Nanobody variants against a bacterial type III effector

The target is a bacterial type III effector: MPITTFINKVKTNQSVSFDDTMHIINEHYQYTPTTFSNGLGDNSVTNAAGSNEGSCKIFAFAQLNQLDQQHTLNLFGDFYHQDVLNDPDGNDHQNIRNFMQYGWEGIQFSETNSLRLK

The starting nanobody, numbered sequentially along its chain: DVQLVESGGGLVQPGGSLRLSCAASGFTFSSYTAGWFRQAPGKEREFIGAISRRGGEIYYAISERGRFTISRDNSKNTLYLQMNSLRPEDTAVYYCAAKDKRSGIITKPENYNYWGQGTLVTVSS

A model of the two together, with the target as the first chain:
């Protein structure tokens, strides 16, 4: 599937799975593990390069394609829609929970080359 | 009885490395988020990082610069902290802690249910 077709699907609020998102990213981009931080203030955390690669890929992809906060959350599929939304007091998926609260203001990559078009 | 027991602390020179271990017993360790904190004299307990129940997610303090690595081995009920490029300001008592599902804030010490007694790390020439 072309990137533009996938992005249009996401922007029109059609359902996508986490695996759909990973497939699109891995098909079209070369990935370089990158350190990034997520959140503001006391809740901010650092994701070391090579850790939490699904989150790193999703945030890098969404930033490159200028997706808003909600469209970016939808890229996580059931990790967001079920695991996080059905368990608001949970302590898993901290990257999703921080991004829900702080949005793009809380995302900072150490380098801008996490994803390069093939 | 629930226990978390840290080990591996000691005196190390600046630039050196140290690996801390935390042995868990008396509870289902694999059901808990596990974290490392430290406390230097006269300072508040500081978040270092945390690792999810199954080890798939690892988070570090915003101030961390890639010198520390957290891992866990649920088959051994053990949490690890690898510290590299140690500096005198890393001198502190290091604590492991475990957190259940009741709170989403992993950086706050008050949200952790179980604590070890701590192991002293001194970085000095």
């Amino acid at each position: 599937m072309p990137i533009t077709t996938f992005i249009n699907k996401v922007k029109t609020n059609q359902s996508v799975s986490f695996d759909d998102t990973m497939h699109i990213i891995n098909e079209h981009y070369q990935y370089t593990p990158t350190t990034f931080s997520n959140g503001l203030g006391d809740n901010s955390v650092t994701n070391a390069a090579g850790s939490n690669e699904g989150s790193c890929k999703i945030f890098a992809f969404a930033q490159l394609n200028q997706l808003d906060q909600q469209h970016t959350l939808n890229l996580f599929g059931d990790f967001y829609h079920q695991d996080v939304l059905n368990d608001p007091d949970g302590n898993d998926h901290q990257n999703i929970r921080n991004f829900m609260q702080y949005g793009w203001e809380g995302i900072q990559f150490s380098e801008t080359n996490s994803l390069r078009l093939k | 009885d629930v226990q978390l027991v840290e080990s591996g602390g000691g005196l190390v020179q600046p630039g050196g490395s140290l690996r801390l271990s935390c042995a868990a017993s008396g509870f289902t360790f694999s059901s808990y988020t596990a974290g490392w904190f430290r406390q230097a004299p006269g300072k508040e307990r500081e978040f270092i990082g945390a690792i999810s129940r199954r080890g798939g997610e690892i988070y570090y303090a915003i101030s961390e610069r890639g010198r520390f690595t957290i891992s866990r081995d649920n088959s051994k009920n053990t949490l690890y902290l690898q510290m590299n490029s140690l500096r005198p300001e890393d001198t502190a008592v290091y604590y492991c802690a475990a957190k259940d599902k009741r709170s989403g804030i992993i950086t706050k010490p008050e949200n952790y249910n179980y604590w070890g007694q701590g192991t002293l790390v001194t970085v000095s020439s």

All structures and effects on binding here are computed rather than measured, and reflect how a structure prediction model rates the interface.

The first trial is Thr33Asn + Ile105His. In the nanobody, Thr33 of CDR1 only grazes target Asn91, and Ile105 of CDR3 rests against target Asn43. The result is a large predicted gain, and this variant becomes the baseline. Asn33 hydrogen-bonds to the backbone of target Asn91, while His105 keeps the packing and adds hydrogen bonds to target Gln94, Asn98 and the Asn43 backbone. Polar side chains probably suit this amide-rich surface, though the trial cannot separate their contributions.

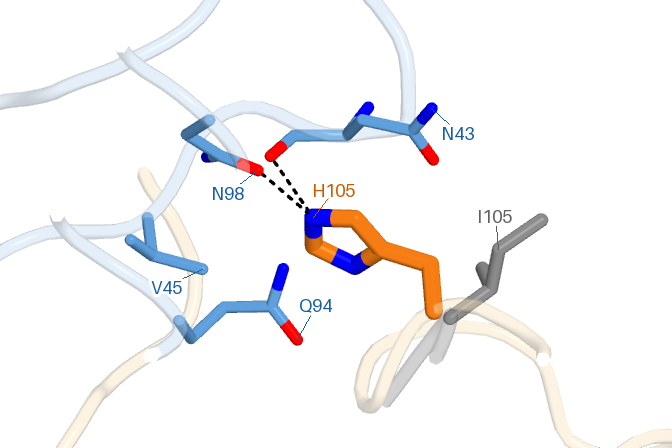
Ile105His, with the old side chain gray, the new one orange, and target Asn43, Val45, Gln94 and Asn98 blue. In every panel, a dashed line is a polar contact in that particular model; the text follows the consensus of the predictions, so the two can differ.

Next comes Ile58Ala + Arg102Gly + Ser103Arg + His105Phe. The backbone of CDR2 Ile58 bonds to target Asn52; in CDR3, Arg102 and Ser103 brush target Asp89, and His105 holds its polar network. Predicted affinity falls sharply, so the baseline stays. The variant cannot be placed reliably, leaving no contacts to explain the loss.

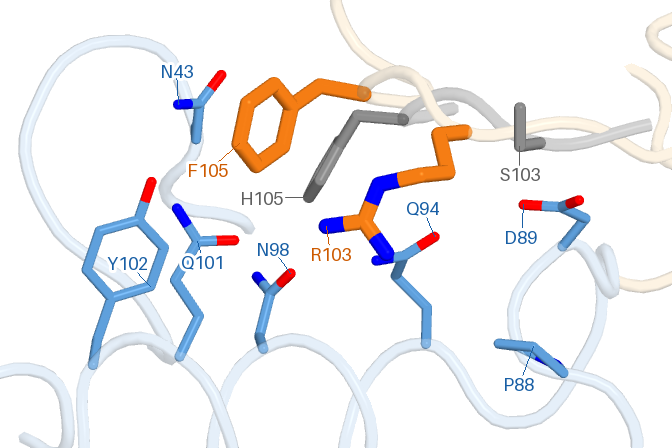
His105Phe and Ser103Arg, with target Asn43, Asp89, Gln94 and their neighbours.

Trial 3 is Lys99Met, at a CDR3 lysine that hardly reaches target Asn91. The modelled interaction gets stronger, and Met99 is kept. Methionine lies against that asparagine, and binder Arg102 gains a salt bridge to target Asp87. An uncharged, flexible side chain may fit here without the cost of partly burying a charge.

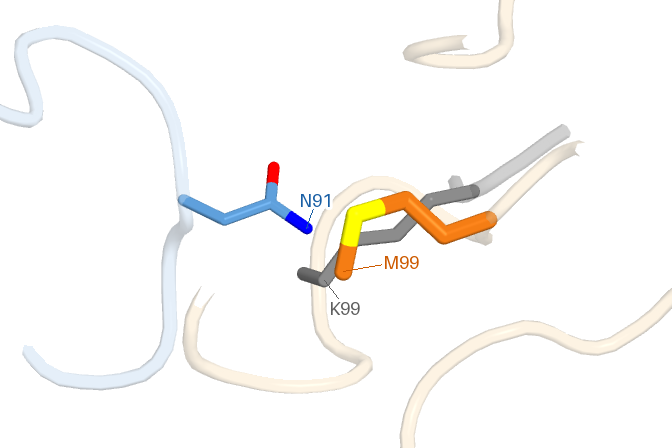
Lys99Met beside target Asn91.

His105Tyr replaces the imidazole that bonds to target Asn43, Gln94 and Asn98. This variant is expected to be a weaker binder and is dropped. Tyrosine still leans on target Asn43 and reaches Gln101, but the histidine's hydrogen bonds disappear, as does a backbone bond between binder Lys101 and target Asn91. The longer side chain probably overshoots the original partners.

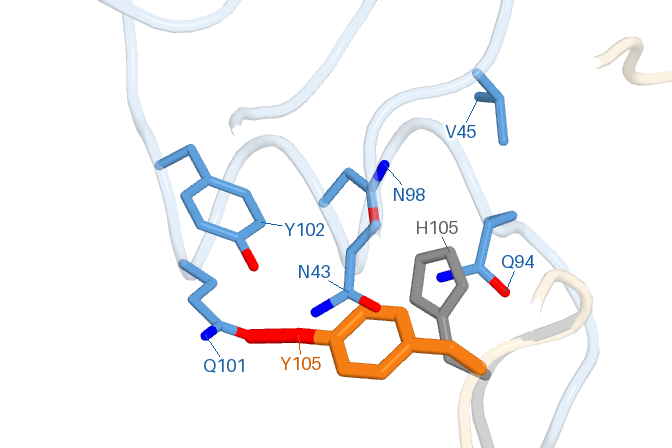
His105Tyr among target Asn43, Gln94, Asn98 and Gln101.

Trial 5 combines Glu57Tyr + Arg102Tyr + Ile106Glu + Thr107Lys. Glu57 in CDR2 hydrogen-bonds to target His93. In CDR3, Arg102 pairs with target Asp87, Ile106 contacts target Gln94, and Thr107 bonds to the target's Asp42 backbone. The predicted loss is large, and none is retained. No dependable pose emerges; disturbing so many contacts together is a plausible cause, but no single mutation can be blamed.

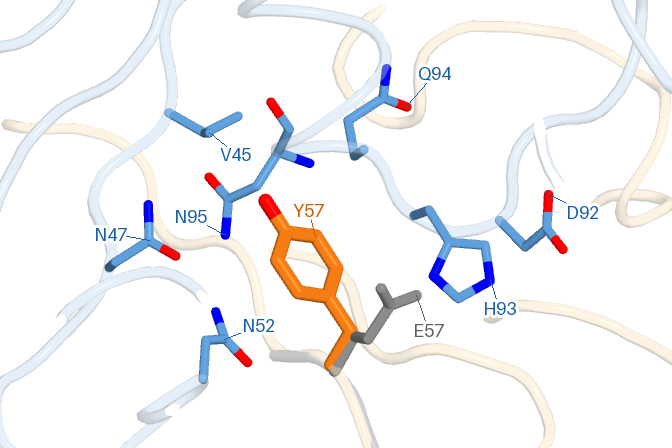
Glu57Tyr, laid onto the earlier design's pose, near target Asn52, His93 and Gln94.

His105Ile puts the starting residue back in place of the histidine bonded to target Asn43, Gln94 and Asn98. It is inferior by the score, so His105 remains. Isoleucine keeps only the packing against target Asn43. This isolates position 105 and suggests that its hydrogen bonds supply at least part of the first trial's gain.

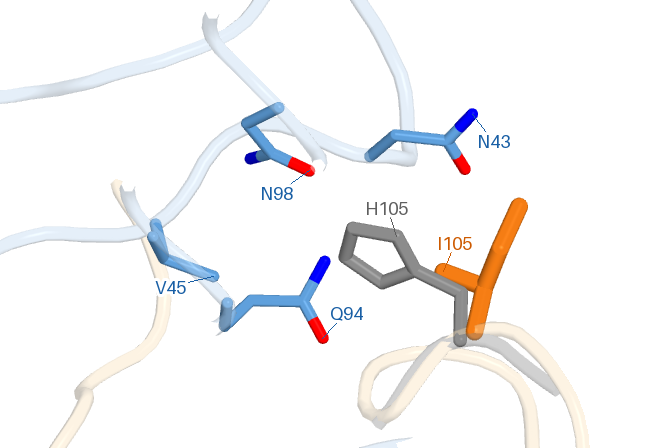
His105Ile with target Asn43, Val45, Gln94 and Asn98.

Glu57Gln + His105Asp alters both the CDR2 contact with target His93 and the CDR3 network around target Gln94. The modelled interaction gets much weaker, and the baseline stands. Without a trustworthy pose, it is unclear whether removing a negative charge at 57 or adding one at 105 matters more.

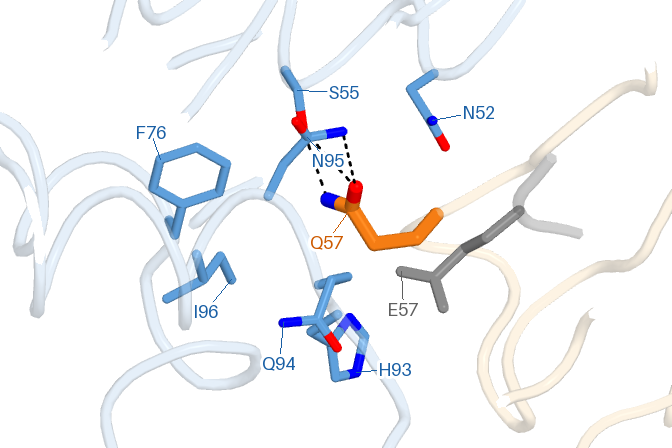
Glu57Gln near target Asn52, His93, Gln94 and Asn95.

Trial 8 is Glu57Asp + Asp100Glu + Arg102Gly + His105Phe. Beforehand, Glu57 bonds to target His93, the backbone of CDR3 Asp100 to target Asn91, Arg102 to target Asp87, and His105 to its amide partners. Predicted affinity drops steeply, and the set is discarded. Asp57 loses target His93, apparently being too short, and Phe105 offers only packing. Glu100 keeps the backbone bond, while Gly102 trades the salt bridge for a backbone bond to target Asp89. The lost polar contacts probably add up.

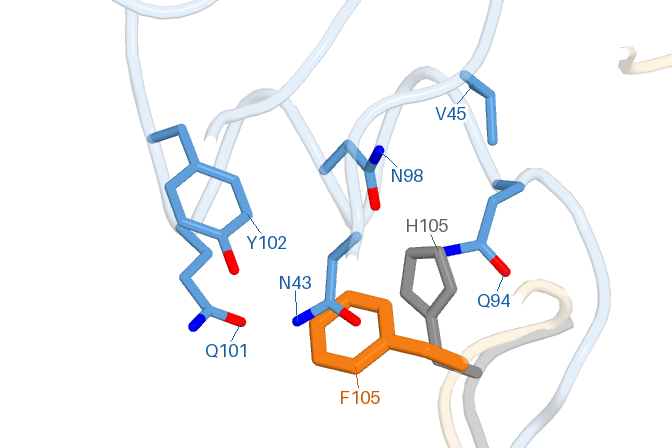
His105Phe with target Asn43, Gln94, Asn98 and Tyr102.

His105Phe is then tested alone, again removing the ring nitrogens from among target Asn43, Gln94 and Asn98. The outcome is a predicted loss, and histidine stays. The phenyl ring nestles against target Asn43, Gln101 and Tyr102 but forms no hydrogen bonds. As with isoleucine and tyrosine, packing seems unable to replace the histidine's particular polar contacts.

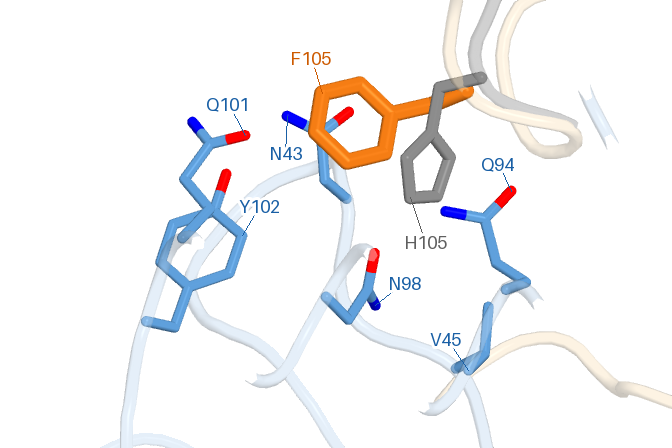
His105Phe beside target Asn43, Gln101 and Tyr102.

Tyr59Asn changes a CDR2 residue that lies across target Val45, Gln94 and Asn95 and bonds to the backbone of the latter two. The variant is expected to be a far weaker binder and is set aside. Its placement is uncertain, but a small polar side chain probably cannot fill the space the ring leaves.

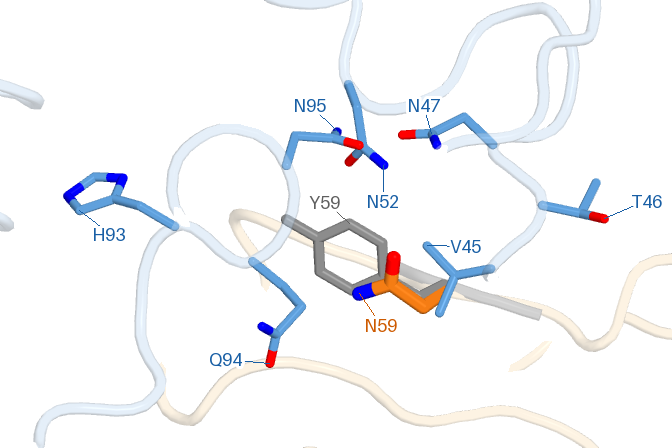
Tyr59Asn, laid onto the earlier design's pose, with target Val45, Gln94 and Asn95.

Trial 11 is Lys101Arg, at a CDR3 residue that holds target Asn91 through its backbone. Predicted affinity rises, and Arg101 enters the baseline. The backbone bonds persist, the guanidinium forms a salt bridge with target Asp87, and binder Arg102 settles against target Asp89. Arginine's longer reach likely helps on this acidic loop.

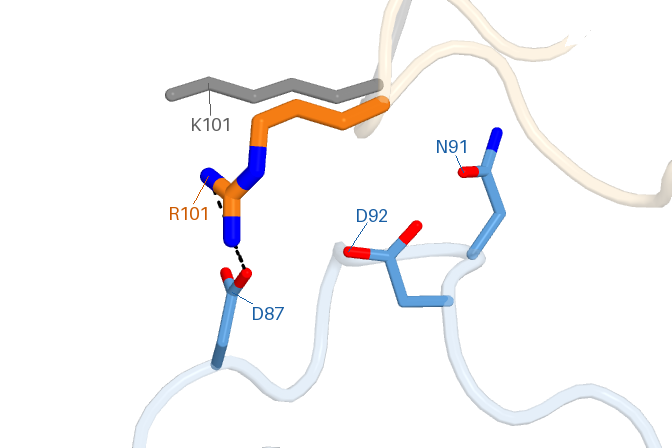
Lys101Arg with target Asp87, Asn91 and Asp92.

Gly56Asp + Ile58Val + Arg101Lys + Gly104Thr follows. In CDR2, Gly56 skims target Asn52 and the Ile58 backbone bonds to it. In CDR3, Arg101 pairs with target Asp87 and the Gly104 backbone bonds to target Asn91. The combination is superior by the score, and all four carry forward. Asp56 and Val58 leave the local contacts unchanged, and Lys101 gives up the salt bridge and its backbone bonds. Thr104, however, now presses against target Asp89, which also forms a salt bridge with binder Arg102. That closer engagement may outweigh the loss at 101, although no mutation is isolated.

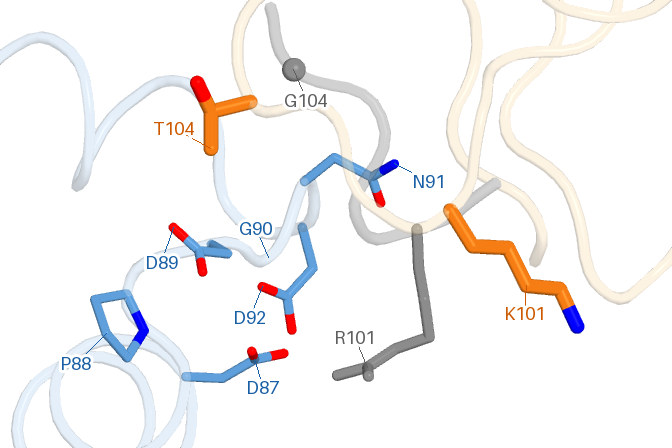
Arg101Lys and Gly104Thr along target Asp87, Asp89 and Asn91.

Tyr59Leu exchanges the ring that covers target Val45, Gln94 and Asn95 and bonds to the Gln94 backbone. Predicted affinity is essentially unchanged, and the baseline keeps tyrosine. Leucine loses the hydrogen bond but still contacts target Val45 and Gln94, while binder Glu57 shifts its bonding from target His93 to the Gln94 backbone. Set beside Tyr59Asn, this suggests that hydrophobic bulk matters more here than the hydroxyl.

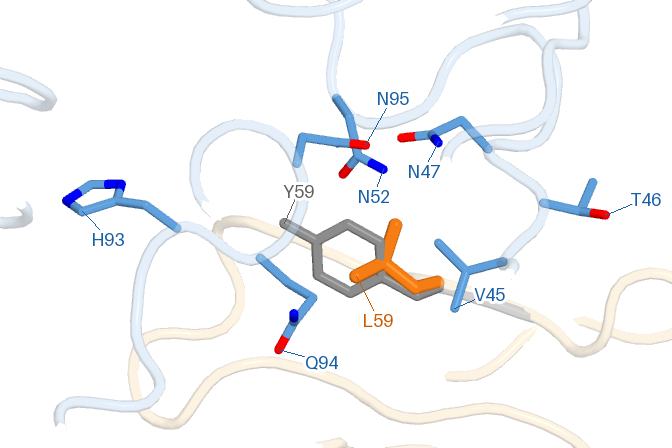
Tyr59Leu with target Val45, His93, Gln94 and Asn95.

Trial 14 is Glu57Asn + Val58Ile + Ser103Arg + Thr104Gly. Glu57 bonds to target His93, the Val58 and Ser103 backbones bond to target Asn52 and Asn91 respectively, and Thr104 touches target Asp89. A large predicted loss leaves the baseline as it is. Ile58 keeps its backbone bond, but Asn57 no longer reaches target His93, and Arg103 and Gly104 make only glancing contact. A looser hold on the target's Asp89 to His93 loop is the likely reason.

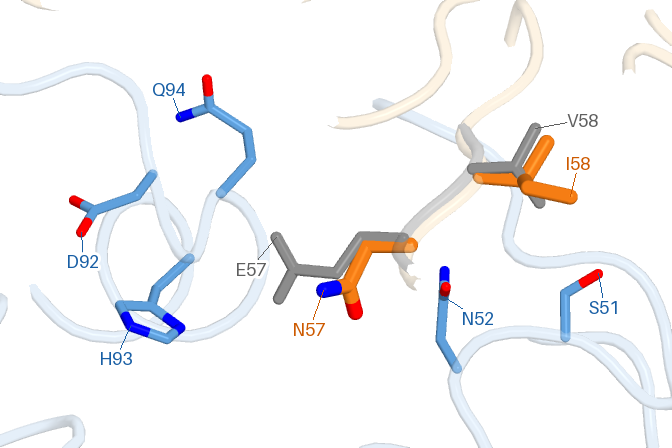
Val58Ile and Glu57Asn near target Asn52, Asp92 and His93.

Ile106Thr changes the CDR3 side chain seated against target Val45 and Gln94. The modelled interaction gets weaker, so isoleucine is retained. Threonine still touches target Gln94 and adds a backbone hydrogen bond to it, but loses target Val45. A smaller, more polar residue probably covers that hydrophobic spot less well.

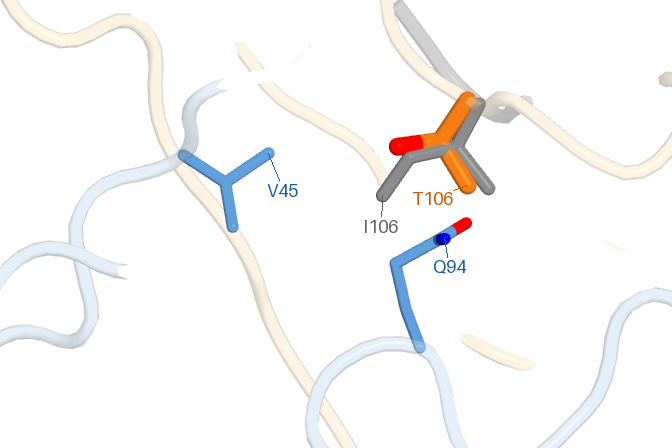
Ile106Thr with target Val45 and Gln94.

The best design overall is that of trial 12, which is expected to be a far stronger binder than the start and has a confidently predicted interface. It carries Thr33Asn + Gly56Asp + Ile58Val + Lys99Met + Gly104Thr + Ile105His: DVQLVESGGGLVQPGGSLRLSCAASGFTFSSYNAGWFRQAPGKEREFIGAISRRGDEVYYAISERGRFTISRDNSKNTLYLQMNSLRPEDTAVYYCAAMDKRSTHITKPENYNYWGQGTLVTVSS

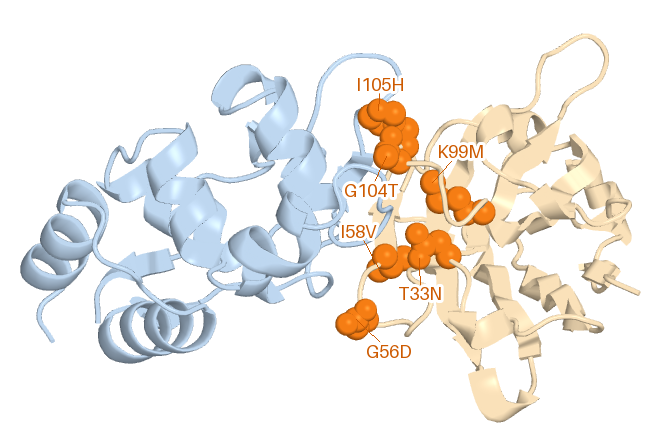
The final complex, with the target pale blue, the binder pale orange, and side chains that differ from the start as orange spheres.

The predictions favor a binder that covers target Val45 and Gln94 with hydrophobic bulk and surrounds them with well-placed hydrogen bonds. On the nanobody, that means tyrosine or leucine at 59, isoleucine at 106, and histidine at 105, where isoleucine, phenylalanine and tyrosine all do worse. Glutamate at 57 appears suited to reaching target His93: every variant lacking it fares much worse, though each carries other mutations too. Backbone bonds from binder Val58 to target Asn52, and from framework Tyr60 and Ala61 to target Thr46, support this side of the interface.

Along the target's acidic loop, the predictions favor binder Met99 against target Asn91, with Asn33 plausibly helping, and a CDR3 arginine within reach of target Asp87 or Asp89. Binder Thr104 is supported only as part of a combination. The changes to avoid are small polar residues at 59 or 106, replacing His105, and combinations that shorten or neutralize Glu57.